Q: What surface does the binder cover? The target is an HPt domain-containing protein from Streptomyces, possibly just one domain of it.

Target: MTAARQVHPDLAIMRETAAIVLDPAALAASRDEIAALIEDLTGHLHELVPAVEELTGSRPSTADQVCALAGLAEARRKLGQQPEEGREAAHARRLARVLVALSAHWETLSRPPVSP

Starting binder: MIENLTPEDQEDLAAYIELFRLFRRALRRIGGEISAEAYAKFKKFLAAYAEDNEEVFKILLKFMKQ

Here is the predicted structure of the unmutated complex.
Amino acid sequence: MTAARQVHPDLAIMRETAAIVLDPAALAASRDEIAALIEDLTGHLHELVPAVEELTGSRPSTADQVCALAGLAEARRKLGQQPEEGREAAHARRLARVLVALSAHWETLSRPPVSP
Amino acid sequence: MIENLTPEDQEDLAAYIELFRLFRRALRRIGGEISAEAYAKFKKFLAAYAEDNEEVFKILLKFMKQ
Repeated sequence: MTAARQVHPDLAIMRETAAIVLDPAALAASRDEIAALIEDLTGHLHELVPAVEELTGSRPSTADQVCALAGLAEARRKLGQQPEEGREAAHARRLARVLVALSAHWETLSRPPVSP
Repeated sequence: MIENLTPEDQEDLAAYIELFRLFRRALRRIGGEISAEAYAKFKKFLAAYAEDNEEVFKILLKFMKQ
């Protein structure tokens, strides 16, 4: 049984953006580059959060949905934060890590459960 | 040990403790026990959120054992 059509956020692009930030080479990134990455990560999270929330539902019923619920809460917390001056790179990394986690949650939740 | 954390790390630690409490309450609500597998999955995500902050993560691990 194959899902013929499914809403699919572009996880490849989201993961690529996160990987740029999480790469140690990003320590050399300019202030402007970090600001652009934060903007990109924020946009990705705004797309991914509703997608994961739809799969999690209003009352989670599996352990995977419960883990995703926790991830949604952390994502919303980070999206609501404003980094202090001089800590923008750390904020970008925290956004990137949450984005990677939500991407994994989406993949896990979007696959049909295996029947016994 | 918590006293040595920055205010931002202390705030993150408090948030992660609340995520663990959320996880436990929600898992119990659906009739599940915290299995080794479920716990390991949750720990993996918490480690990612801690941004490799070893001090925060160690404190979290001690909290989750209780």

A: Mainly two target helices and their neighbouring loops. Small or nonpolar residues such as V66, C67, A70 and A101 lie beside a charged patch containing E74, R77, K78, R94 and R97. Every structure and outcome here is computed, and none is measured.

Q: What does the first round's swap, E51P, do to the binder?

A: It is predicted to be strongly deleterious. Binder E51 sits in a loop against target R97. Proline still touches R97, but removes a negative charge and restricts the backbone, either of which may matter.

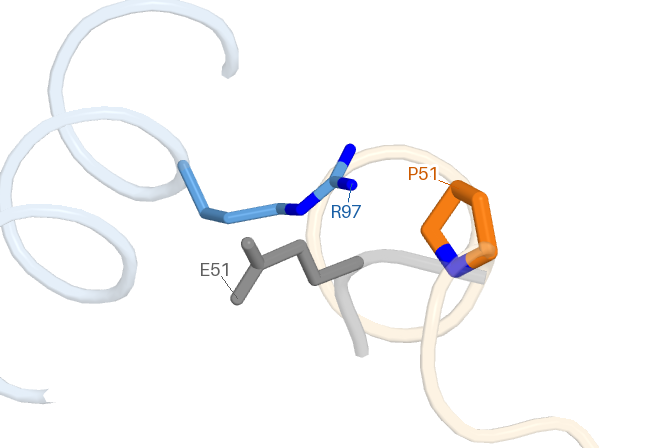
E51P near target R97, with the old binder laid onto the new pose, the old side chain gray, the new one orange and target residues blue. Only one of the repeated predictions is pictured each time, with dashes for its possible hydrogen bonds; a bond that most other predictions lack is treated as absent in the text.

Q: What about F45L, in the binder's second helix?

A: Predicted binding is weaker. The phenylalanine lies against target C67, A101, A104 and H105, whereas leucine only grazes that area. It seems too small to replace the broad ring.

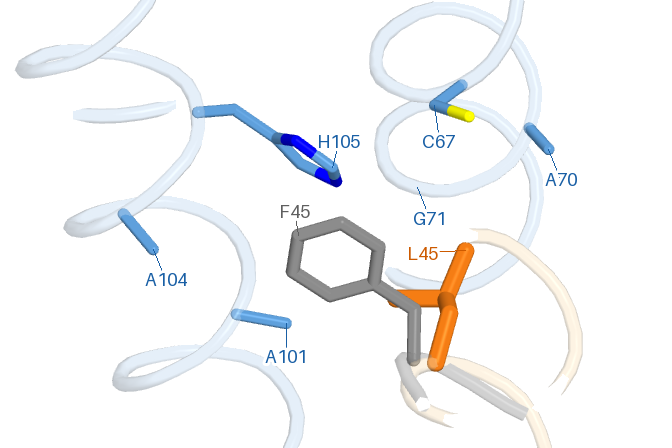
F45L with target C67, A70, G71, A101, A104 and H105.

Q: And L22Y, in its first helix?

A: That is predicted to be neutral. Both side chains rest on target L69, so the larger ring appears to fit without adding anything. The starting design remains the current lead.

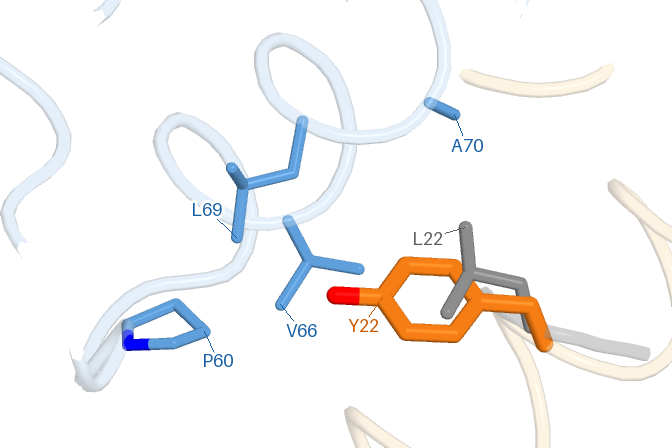
L22Y with target P60, V66, L69 and A70.

Q: How does F45H fare?

A: It is inferior by the score. Histidine keeps the contact with target H105 but loses C67, A101 and A104. Together with leucine, this suggests the spot needs a side chain that is both large and nonpolar.

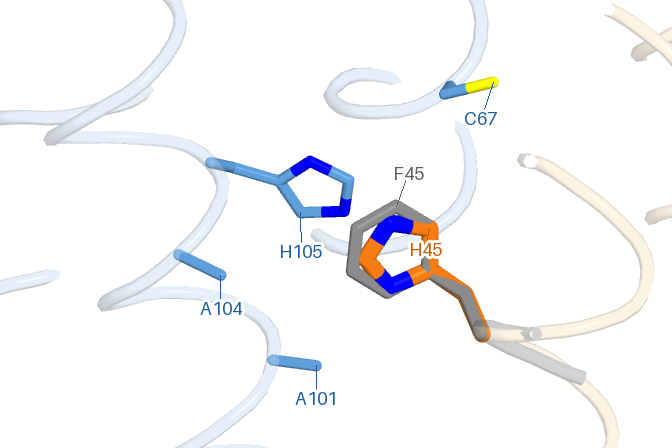
F45H with target C67, A101, A104 and H105.

Q: What happens with I30T and Y49F together?

A: The pair is predicted to impair binding greatly. Near the end of the binder's first helix, threonine keeps isoleucine's contact with target S61 but loses T62. In the second helix, phenylalanine meets target E74, V98 and A101 just as tyrosine does. Added polarity at 30 or the missing hydroxyl at 49 could be responsible, but neither swap is isolated.

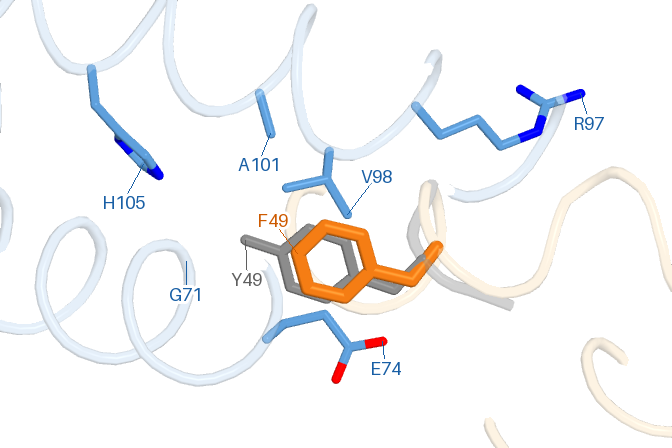
Y49F with target G71, E74, R97, V98, A101 and H105.

Q: What does D12S do?

A: It is predicted to be damaging. From the binder's first helix, D12 forms salt bridges with target R77, K78 and R94. Uncharged serine only brushes R77, probably leaving that positive cluster short of a partner.

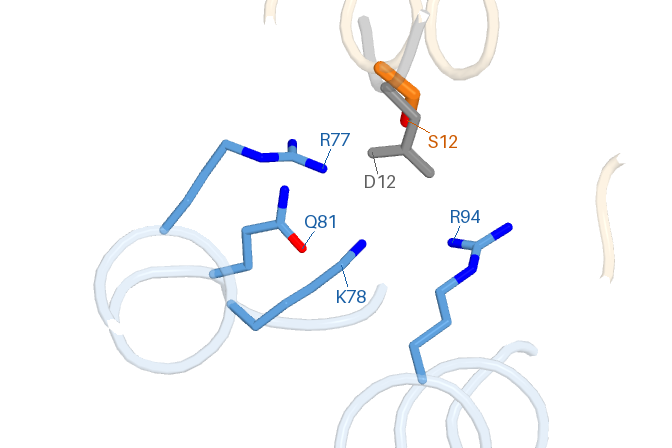
D12S with target R77, K78, Q81 and R94.

Q: And D12Y combined with K41F?

A: Predicted binding is far weaker. The aromatic rings replace the charges behind D12's salt bridges and the bridge from K41, in the binder's second helix, to target D64. The complex cannot be modelled reliably, so the new contacts are unknown, as is each swap's share of the loss.

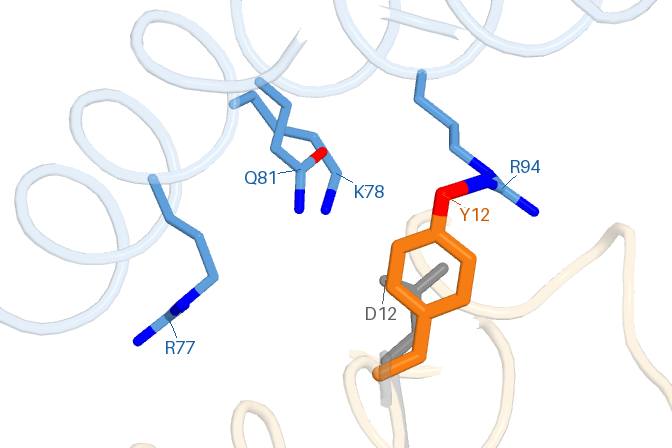
D12Y with target R77, K78, Q81 and R94.

Q: What comes of Y16H?

A: It is predicted to be highly deleterious. Tyrosine, midway along the binder's first helix, lies against target E74. Histidine hydrogen-bonds to E74 instead, while binder F45 loses touch with target A101. The new bond apparently cannot make up for the larger ring.

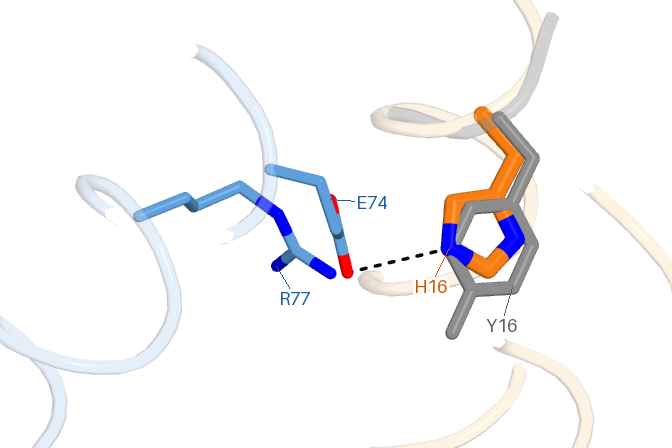
Y16H with target E74 and R77.

Q: How about D9Y?

A: This swap is predicted to impair binding. Early in the binder's first helix, D9 makes a salt bridge with target R94, which tyrosine hardly reaches. The lost charge pairing is a likely cause, though binder F45 again slips off target A101.

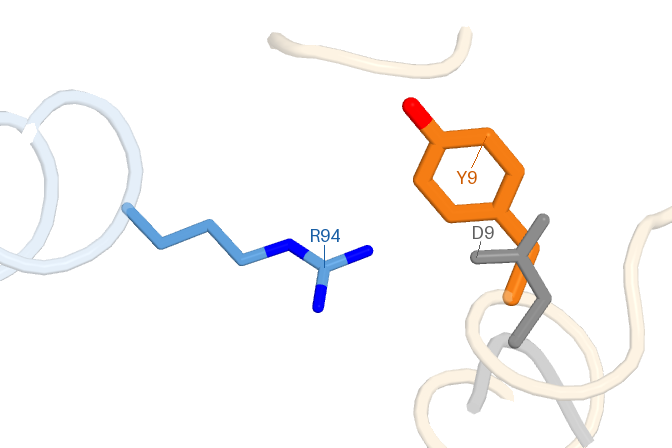
D9Y with target R94.

Q: And E8R, one position earlier?

A: It is predicted to be beneficial, and becomes the current lead. Glutamate's salt bridge to target R87 goes, but arginine lies along target Q81 and E84 and hydrogen-bonds to the backbone of Q82. Its length and hydrogen-bond donors seem to suit this loop.

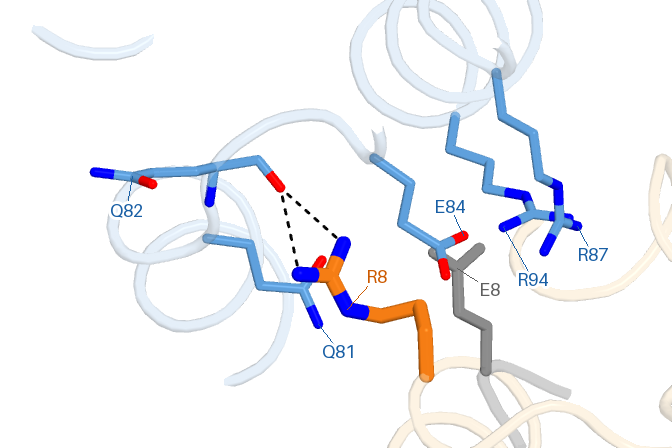
E8R with target Q81, Q82, E84, R87 and R94.

Q: What does E51P do with R8 in place?

A: It is inferior to the current lead by the score. Here E51 both touches target R97 and forms a salt bridge with it, while proline only skims R94 and R97. Binder L22, L27 and F42 also lose contacts, hinting at a wider shift.

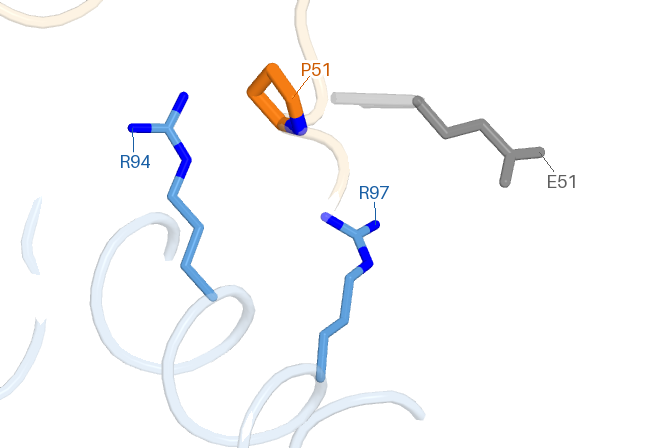
E51P near target R94 and R97, with the old binder laid onto the new pose.

Q: What about L19I?

A: Predicted binding weakens. Leucine, in the binder's first helix, touches target A70 and E74. Isoleucine keeps both and adds A73, but binder L22 loses target A70 and binder F42 loses target C67. Branching close to the backbone may disturb the neighbouring fit.

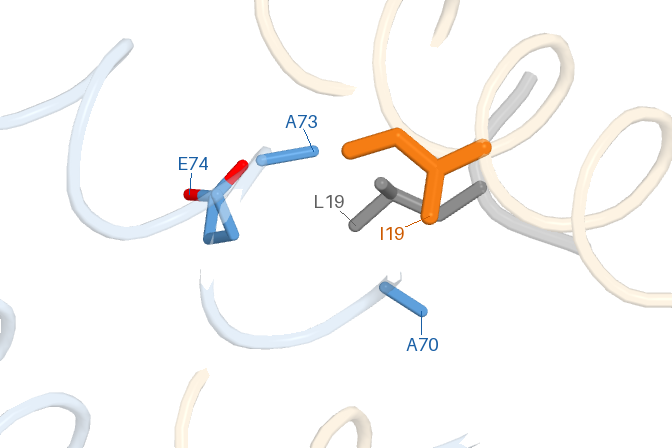
L19I with target A70, A73 and E74.

Q: How does L27M fare?

A: It is predicted to be advantageous and is carried forward. Leucine, late in the binder's first helix, touches target A63, and methionine reaches V66 as well. A longer, flexible side chain plausibly fits this nonpolar patch better, although contacts elsewhere are both gained and lost.

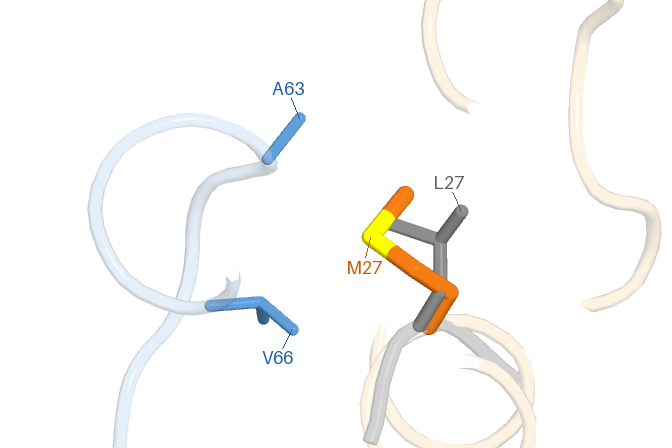
L27M with target A63 and V66.

Q: What follows from pairing Y16H with L19Y?

A: The combination is predicted to be severely damaging. Binder L19 touches only target A70 in the current lead, and tyrosine adds A73 and E74, with hydrogen bonds to E74 and R77. H16, however, makes only faint contact with E74 and R77, where Y16 lies against E74. The earlier Y16H round makes histidine a suspect, but L19Y's own effect is unknown.

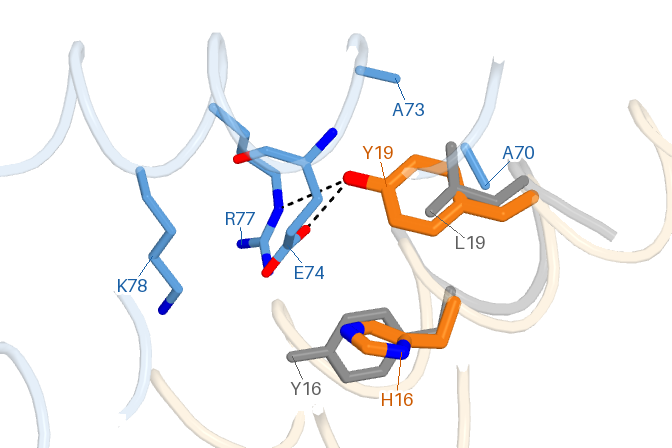
L19Y and Y16H with target A70, A73, E74, R77 and K78.

Q: And I30V with N53Q?

A: Together they are predicted to improve binding, and both join the current lead. Valine keeps target S61 and gives up T62, as threonine does, but stays nonpolar. In the binder's loop, the longer glutamine settles against target R94, which asparagine scarcely meets. Binder E11 also gains a hydrogen bond to target Q81. Neither swap can take the credit alone.

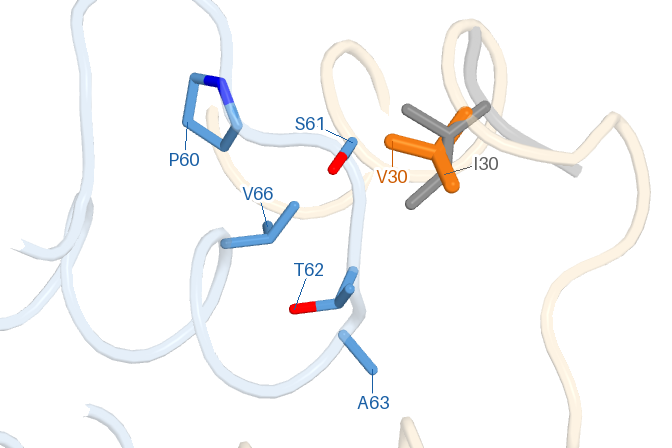
I30V with target P60, S61, T62, A63 and V66.

Q: What does R8W do?

A: It is predicted to be deleterious. Tryptophan rests against target R87, abandoning arginine's contacts with Q81, Q82 and E84, and binder E11 and D12 lose their hydrogen bonds to Q81. That polar network seems worth more than removing the positive charge that now sits near target R94.

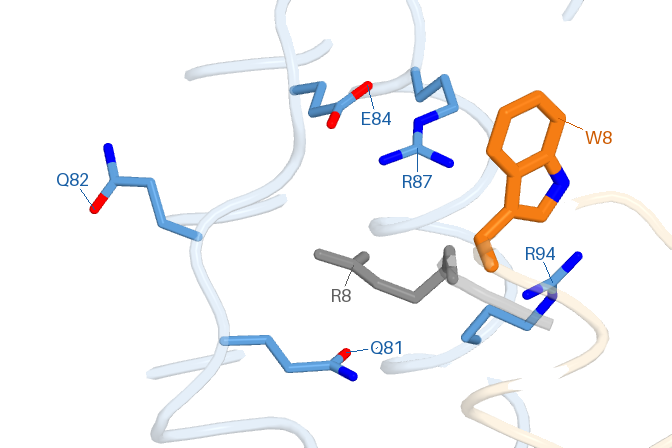
R8W with target Q81, Q82, E84, R87 and R94.

Q: Which design is best overall?

A: The one carrying E8R, L27M, I30V and N53Q. Its interface is modelled with confidence, and its predicted binding is far stronger than at the start.

Final binder: MIENLTPRDQEDLAAYIELFRLFRRAMRRVGGEISAEAYAKFKKFLAAYAEDQEEVFKILLKFMKQ

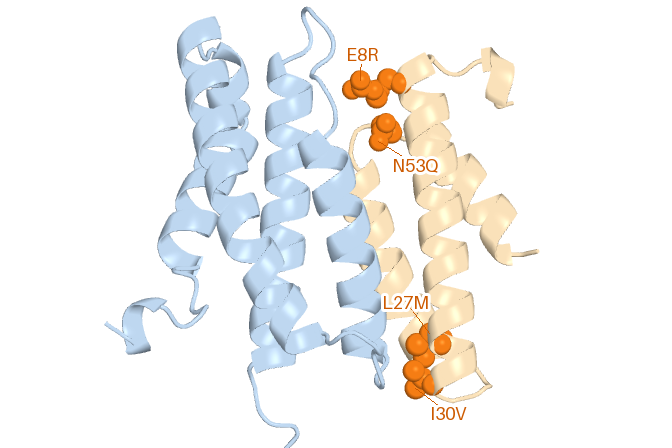
The final complex, with the target pale blue, the binder pale orange and side chains that differ from the start as orange spheres.

Q: What does this target want from a binder?

A: The predictions favor acidic side chains at binder positions 9, 12 and 51, facing the target's positive patch, and arginine at 8 beside the target's Q81 loop. They favor large aromatic rings at 16 and 45, leucine over isoleucine at 19, and methionine at 27. V30 and Q53 are supported only as a pair, while position 22 accepts leucine or tyrosine. K41 and Y49 are prudent to keep, though neither is changed alone.

The predictions argue against removing those acids, putting proline at 51 or tryptophan at 8, and shrinking the side chains at 16 or 45, even when a new hydrogen bond appears in return.